Q: Which surface does this antibody Fv cover on its target, a DUF2442 domain-containing protein from Parabacteroides goldsteinii?

Target: MILLVTSAEYLGKYSLLCTFNNGEKRKVDLTPLLEYPAYKELADEKEFIRYGVDGTVFWANGADIAPEYLLEHGVEC

Starting antibody: VH: QVQLQQSGPGLVKPSQTLSLTCTVAGGSISEDGLGWSWIRQPAGKGLEWIGRIYYDGYTSYNPSLKSRVTISVDTSKNQFSLRLSSVTAEDTAVYYCARTPRRYTPSLRGFYVWGKGTTVTVSS VL: AIRMTQSPSSLSASVGDRVTITCQASQDVVDFLNWYQQKPGKAPKLLIYVADELQTGVPSRFSGSGFGTDFTFTISSLQPEDIATYYCQQGRQRPLTFGQGTKLEIK

Modelled complex:
Amino acid sequence: MILLVTSAEYLGKYSLLCTFNNGEKRKVDLTPLLEYPAYKELADEKEFIRYGVDGTVFWANGADIAPEYLLEHGVEC
Amino acid sequence: QVQLQQSGPGLVKPSQTLSLTCTVAGGSISEDGLGWSWIRQPAGKGLEWIGRIYYDGYTSYNPSLKSRVTISVDTSKNQFSLRLSSVTAEDTAVYYCARTPRRYTPSLRGFYVWGKGTTVTVSS
Amino acid sequence: AIRMTQSPSSLSASVGDRVTITCQASQDVVDFLNWYQQKPGKAPKLLIYVADELQTGVPSRFSGSGFGTDFTFTISSLQPEDIATYYCQQGRQRPLTFGQGTKLEIK
């Protein structure tokens, strides 16, 4: 089964509560990614909240994150 | 300039499978990142997104149709196709193919290239 | 699924009038909201994406605004060729969903 994000809720402080098509949930702190060029614009919280979910989390600036990253680096809850 | 050319039968009997094909002209279906969608519109009604496929075979479907729908791509023919099984009169609509922006892009421009549509009637 | 509700369902206006159509999402779509024009017998045509960006080749009399759940589409000075049905569509999450449409007629 291809891993997909089915929903994502913003928890503040650059954290998302993600749900996956395998029934898992993860709270993911994305702050560590903000230093990389692809995500640097998202350090502006107004840009960070401009996200959607279409198989994974994507942002208005073109950034996305692999569902596997979110599952592996998130905290179970 | 990309154009989408639709083909397929306009009349389908109940319980059969509706099958439509969309051919990409003036461009390549294999262009990285682009999505290829099917959308339908019953007469005098609104639009319903059916699903989308990328050239690598990744698909996403409207949950309301997921059990009955298959979208496939044939890169050698520059085509993508819709199959909708077990049709009823409720599946009578104009069916459109459309190109969407690259997967996961901020230029979420929606459906900016459309085929001309195929009227499909489900009738005995 | 995110339901998209347009208002009004239909309207009549005179050439030169300012026309406003609204679209309400059942949950937050940020600014991932598109507007389409559909003339009878034709496929829809994308006019506006991400709430307020004009698609290439679309006349400047068309505009959009909004964020979150409430969006507005405006034609600043109605022209005869603007007779059509207009649809909003959210792109924040699948399934991608459309409003029910607003039919615009010229008096």

A: It covers short strands and their connecting loops, mainly from target Ile49 to Asp64. Numbering is sequential along each chain. Every structure and binding effect here is a model's prediction, not an experimental finding.

Q: The starting antibody is our template, the design to beat. Heavy-chain Leu108 rests on target Phe58, while light-chain Arg92 lies against target Tyr51 and hydrogen-bonds to the Tyr51 and Val53 backbone. Does binding rise after mutating leucine 108 to phenylalanine and arginine 92 to serine?

A: No, predicted binding falls sharply, and no reliable bound structure emerges. Serine may be too short to replace arginine, but either mutation could be responsible.

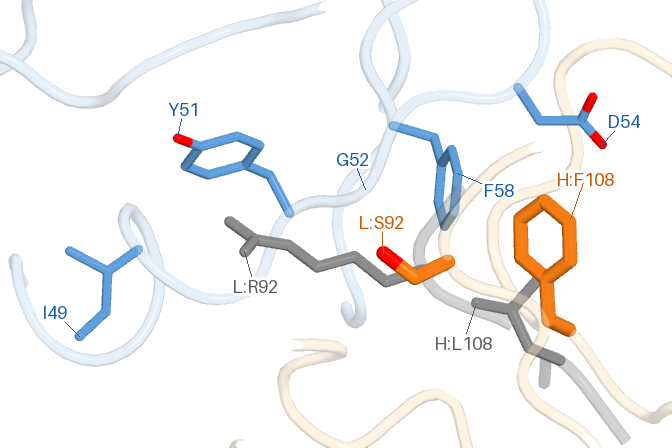
Light-chain arginine 92 to serine and heavy-chain leucine 108 to phenylalanine near target Tyr51 and Phe58, with old side chains gray, new ones orange and target residues blue. Throughout, dashed lines are the polar contacts of just the one model drawn; the text counts only contacts that most of the models share.

Q: Heavy-chain Tyr55 makes no lasting target contact, and Ser107 only grazes target Ala60. Is tyrosine 55 to aspartate with serine 107 to glycine an upgrade or a downgrade?

A: A predicted upgrade, and the new template. Neither position gains contacts, but heavy-chain Tyr54 now hydrogen-bonds to target Asp54, and heavy-chain Arg103 packs against that same aspartate. The loops may settle differently, though neither mutation can be credited alone.

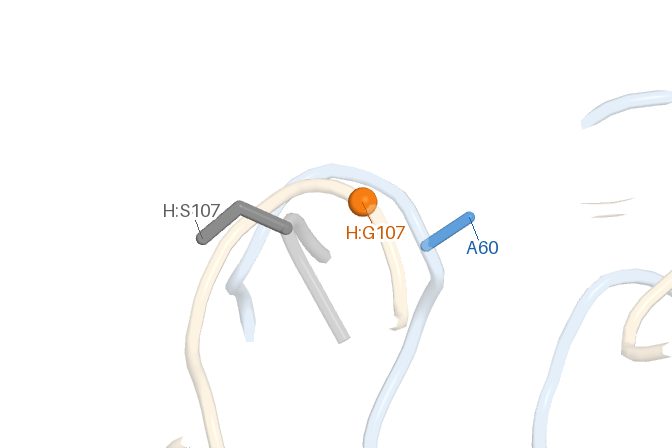
Heavy-chain serine 107 to glycine beside target Ala60.

Q: Light-chain Arg92, in CDR-L3, holds target Tyr51 and Val53. Is arginine 92 to tyrosine harmful or helpful?

A: Very harmful, the predictions suggest, with no trustworthy placement of the antibody. A rigid ring probably cannot reproduce arginine's flexible reach and its hydrogen bond to the target backbone.

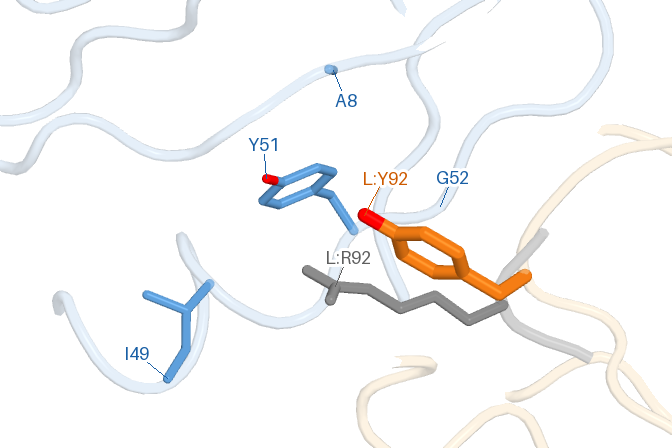
Light-chain arginine 92 to tyrosine near target Ile49, Tyr51 and Gly52.

Q: Heavy-chain Tyr104 leans on target Asp64, and light-chain Arg92 on target Tyr51. Does tyrosine 104 to valine with arginine 92 to phenylalanine make a stronger binder?

A: No, a much weaker one is predicted, and its position is uncertain. Phenylalanine's side chain cannot hydrogen-bond, so losing arginine could be explanation enough. Valine's share is unknown.

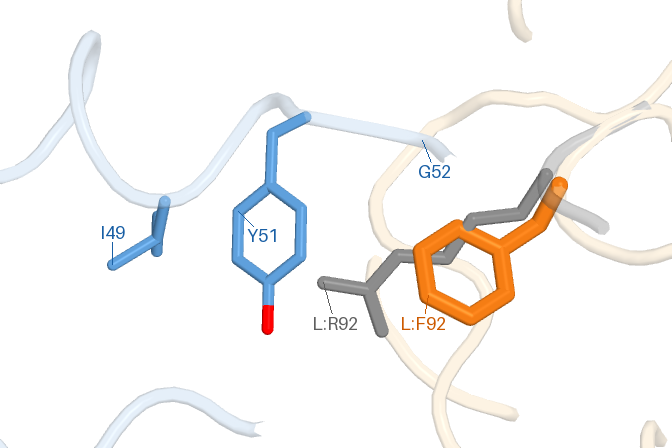
Light-chain arginine 92 to phenylalanine near target Ile49, Tyr51 and Gly52, with the variant laid onto the earlier pose.

Q: Light-chain Phe32, in CDR-L1, nestles against target Arg50, Tyr51, Phe58 and Ala60. Would phenylalanine 32 to leucine outcompete the template?

A: No, it is expected to lose badly, and no convincing complex forms in the model. Leucine is hydrophobic too, but probably lacks the broad, flat face needed to span this patch.

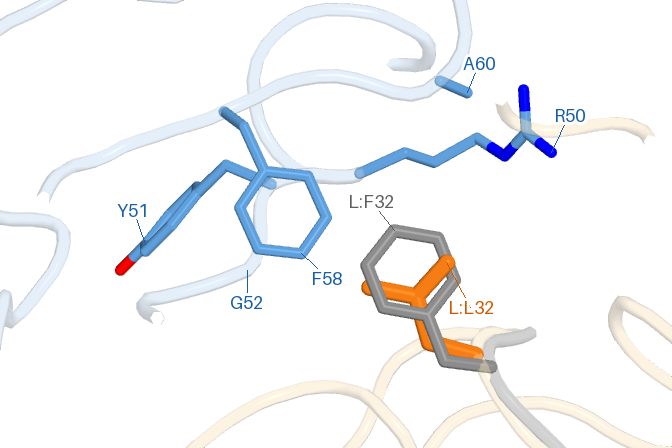
Light-chain phenylalanine 32 to leucine among target Arg50, Tyr51, Phe58 and Ala60.

Q: Heavy-chain Leu108 touches target Phe58, and light-chain Val30 touches target Arg50. Does binding rise after leucine 108 to glutamine and valine 30 to tryptophan?

A: No, computed binding drops steeply, leaving no dependable pose. Glutamine brings a polar group to a hydrophobic contact, and tryptophan may crowd the edge, but their effects cannot be separated.

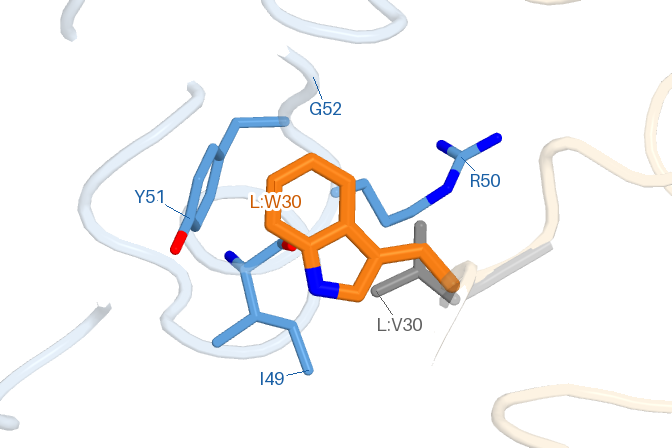
Light-chain valine 30 to tryptophan near target Ile49 and Arg50, with the variant laid onto the earlier pose.

Q: Light-chain Asp31 forms a salt bridge with target Arg50. Is aspartate 31 to glutamine an upgrade or a downgrade?

A: A predicted downgrade. Gln31 touches target Ala60 instead, and light-chain Phe32 picks up target Trp59. The salt bridge goes, along with the heavy-chain Tyr54 and Arg103 contacts to target Asp54 and the light-chain Phe67 contact to target Ile49. The charge pair likely helps align the whole interface.

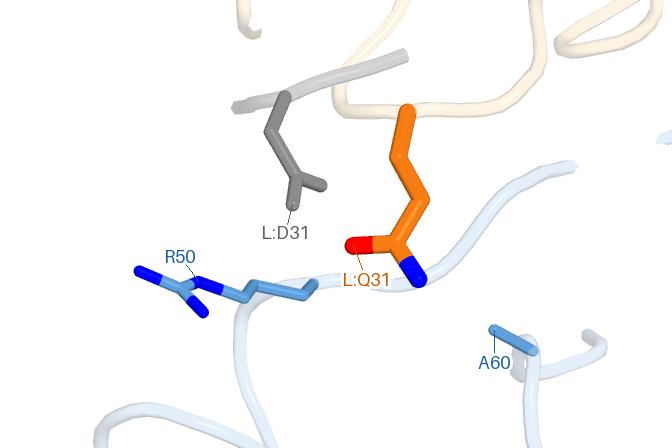
Light-chain aspartate 31 to glutamine near target Arg50 and Ala60.

Q: Light-chain Leu96, in CDR-L3, has no consistent contact with the target. Is leucine 96 to tryptophan harmful or helpful?

A: Helpful, according to the predictions, so it enters the template. Trp96 reaches target Asp54, heavy-chain Leu108 gains target Ala60, and light-chain Arg94 adds a backbone hydrogen bond with target Val53. Heavy-chain Tyr58 and Arg103 release target Leu4 and Asp54, respectively. The larger ring plausibly fills space that leucine leaves empty.

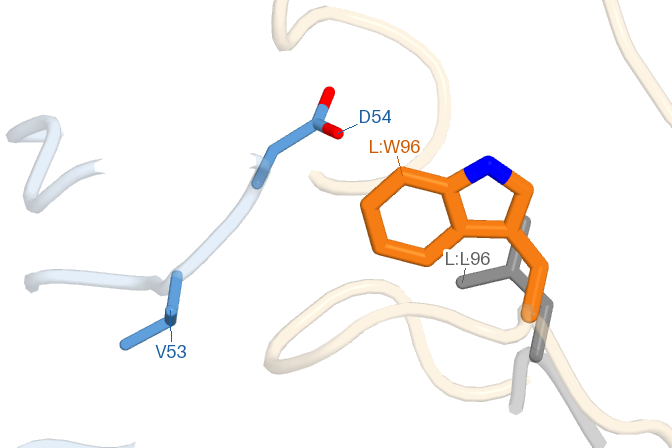
Light-chain leucine 96 to tryptophan beside target Val53 and Asp54.

Q: Heavy-chain Arg52 makes a salt bridge with target Asp54, and Leu108 sits on target Ala60. Does arginine 52 to tyrosine with leucine 108 to proline give a stronger binder?

A: No, it is modelled as far weaker, without a credible bound arrangement. Tyrosine removes a complementary charge and proline may distort CDR-H3; either or both could matter.

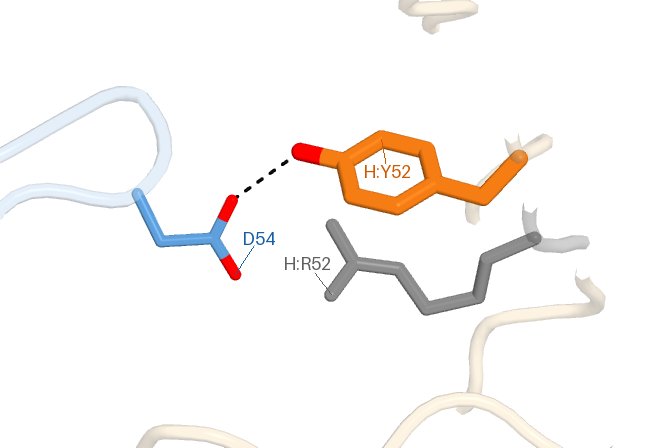
Heavy-chain arginine 52 to tyrosine near target Asp54.

Q: Heavy-chain Tyr104, in CDR-H3, now contacts target Thr56, Phe58 and Asp64. Would tyrosine 104 to lysine outcompete the template?

A: Yes, the predictions say it plausibly would, and it becomes the template. Lys104 merely brushes target Phe58, Trp59 and Gly62, while heavy-chain Thr105 comes to rest on target Ala60. These contacts do not readily explain the gain; perhaps the loop seats better without the ring.

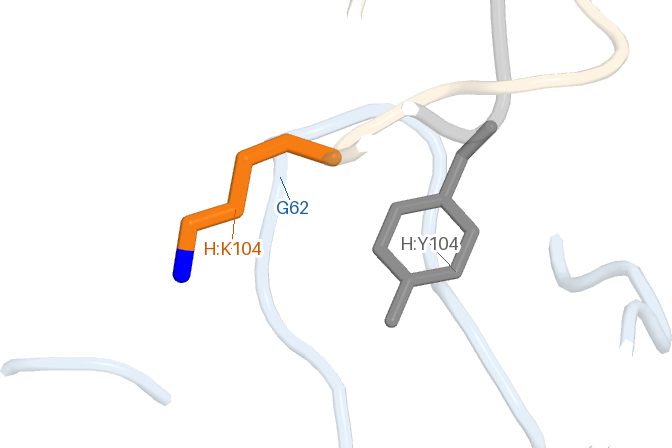
Heavy-chain tyrosine 104 to lysine near target Gly62, with the old binder laid onto the new pose.

Q: Light-chain Arg94 shares a backbone hydrogen bond with target Val53, and both packs against target Asp54 and forms a salt bridge with it. Does binding rise after arginine 94 to tyrosine?

A: No, predicted binding falls. Tyr94 keeps the backbone bond and packing, but not the salt bridge. Light-chain Gln93 gains a hydrogen bond to the target Thr6 backbone, while light-chain Arg92 loses one to target Tyr51 and heavy-chain Thr105 leaves target Ala60. The bulky ring may be nudging its neighbors out of place.

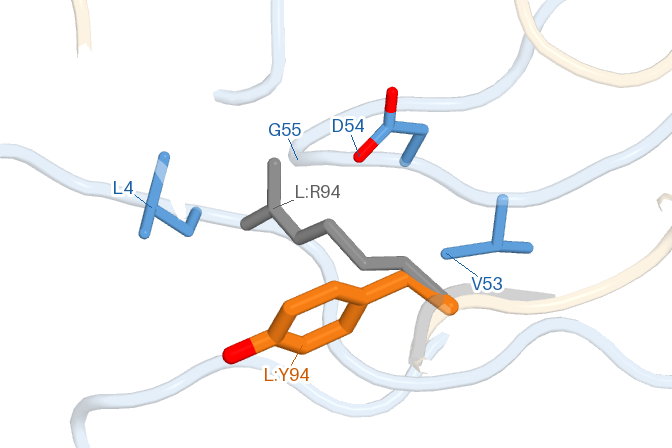
Light-chain arginine 94 to tyrosine near target Leu4, Val53 and Asp54.

Q: In the template, light-chain Arg92 hydrogen-bonds to the backbone of target Ile49, Tyr51 and Val53, and also packs and hydrogen-bonds with the Tyr51 side chain. Is arginine 92 to leucine an upgrade or a downgrade?

A: A large predicted downgrade, with no settled pose. Leucine can mimic arginine's hydrocarbon stem but not its polar tip, which suggests packing alone is insufficient here.

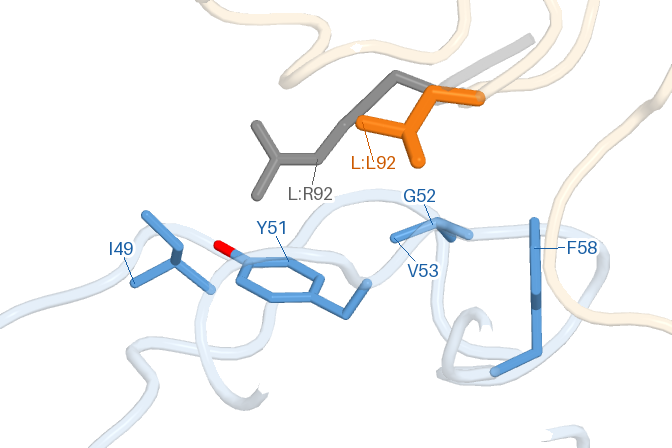
Light-chain arginine 92 to leucine near target Ile49, Tyr51 and Val53, with the variant laid onto the earlier pose.

Q: Light-chain Arg94 still has its backbone bond to target Val53 and its salt bridge to target Asp54. Is arginine 94 to serine harmful or helpful?

A: Neither, apparently: predicted binding is about the same, and the template stays. Ser94 keeps the backbone bond and still touches Asp54. This salt bridge therefore looks dispensable, and tyrosine's trouble is more likely its shape than its lack of charge.

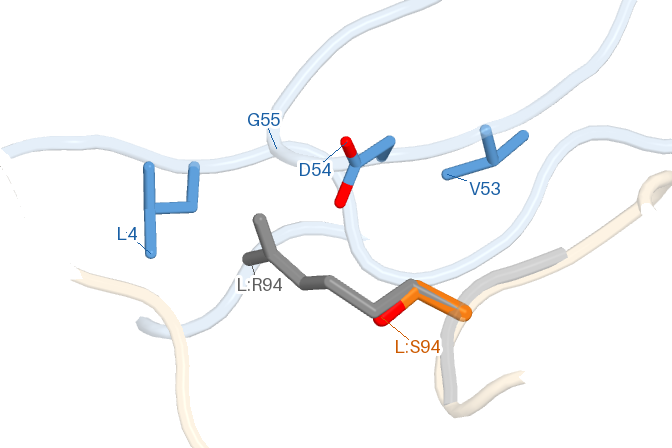
Light-chain arginine 94 to serine near target Val53 and Asp54.

Q: Light-chain Phe32 covers target Arg50, Tyr51, Gly52, Phe58 and Ala60. Does phenylalanine 32 to tryptophan make a stronger binder?

A: No, it is predicted to be weaker. Trp32 touches the same residues, so the contacts alone do not show why. The patch may simply fit a single ring better than a fused pair.

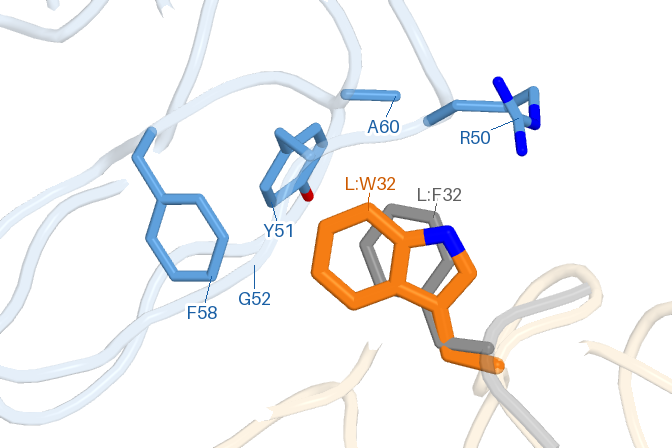
Light-chain phenylalanine 32 to tryptophan among target Arg50, Tyr51, Gly52, Phe58 and Ala60.

Q: With light-chain Phe32 on that same patch, would phenylalanine 32 to leucine outcompete the present template?

A: No, it is again expected to lose heavily. This time a pose is available: Leu32 only skims target Tyr51 and Gly52, and heavy-chain Leu108 slips off target Phe58. Leucine seems to underfill the site, and the gains elsewhere do not compensate.

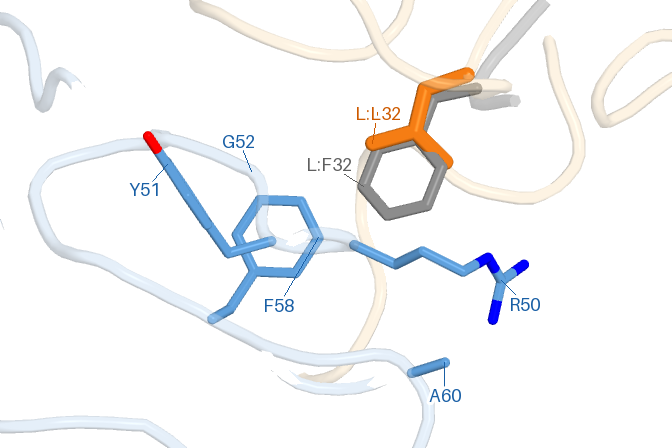
Light-chain phenylalanine 32 to leucine near target Tyr51, Gly52 and Phe58.

Q: Light-chain Asp31 pairs with target Arg50, and light-chain Arg92 bonds to target Ile49, Tyr51 and Val53. Does binding rise after aspartate 31 to glycine and arginine 92 to lysine?

A: No, modelled binding falls a long way, and the pose is unreliable. Lysine keeps the positive charge without arginine's spread of hydrogen-bond donors, but glycine also removes a salt bridge, so the blame cannot be assigned.

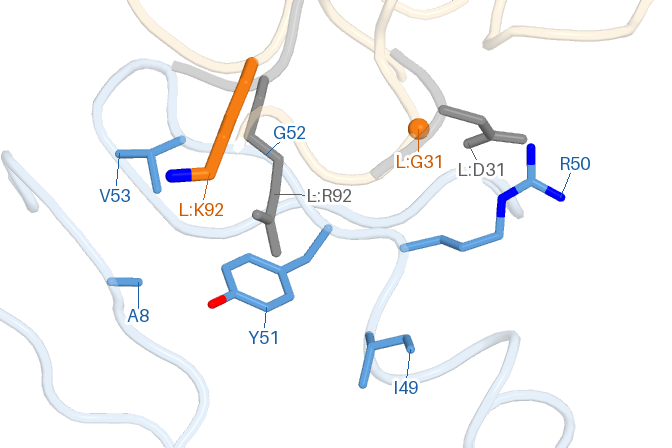
Light-chain arginine 92 to lysine and aspartate 31 to glycine near target Ile49, Arg50 and Tyr51.

Q: Which design is best overall?

A: The one carrying heavy-chain tyrosine 55 to aspartate, tyrosine 104 to lysine and serine 107 to glycine, plus light-chain leucine 96 to tryptophan. It is predicted to bind far better than the start, with a confidently modelled interface.

Final antibody: VH: QVQLQQSGPGLVKPSQTLSLTCTVAGGSISEDGLGWSWIRQPAGKGLEWIGRIYDDGYTSYNPSLKSRVTISVDTSKNQFSLRLSSVTAEDTAVYYCARTPRRKTPGLRGFYVWGKGTTVTVSS VL: AIRMTQSPSSLSASVGDRVTITCQASQDVVDFLNWYQQKPGKAPKLLIYVADELQTGVPSRFSGSGFGTDFTFTISSLQPEDIATYYCQQGRQRPWTFGQGTKLEIK

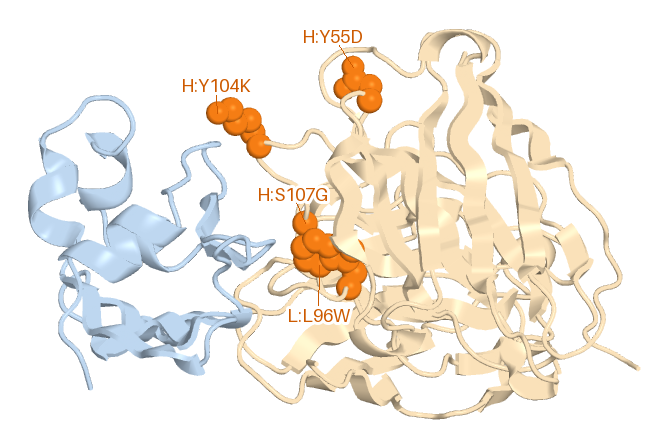
The whole final complex, with the target pale blue, the binder pale orange and side chains that differ from the start as orange spheres.

Q: What does this target want from a binder?

A: The predictions favor a close light-chain fit along target Ile49 to Asp54. That means arginine at light-chain 92 for hydrogen bonds to target Ile49 and Tyr51, phenylalanine at 32 against the patch around target Gly52 and Phe58, and a negative charge at 31 facing target Arg50. At light-chain 96 they favor tryptophan, large enough to reach target Asp54. Light-chain 94 pairs with target Val53 through its backbone and accepts arginine or serine.

In the heavy chain, they favor lysine over tyrosine at 104, and Asp55 and Gly107 as a pair. Arg52 opposite target Asp54 and hydrophobic Leu108 on target Phe58 and Ala60 look worth keeping, though neither is mutated alone.

They disfavor aromatic or purely hydrophobic replacements for light-chain Arg92, leucine or tryptophan in place of Phe32, neutralizing Asp31, and tyrosine at light-chain 94.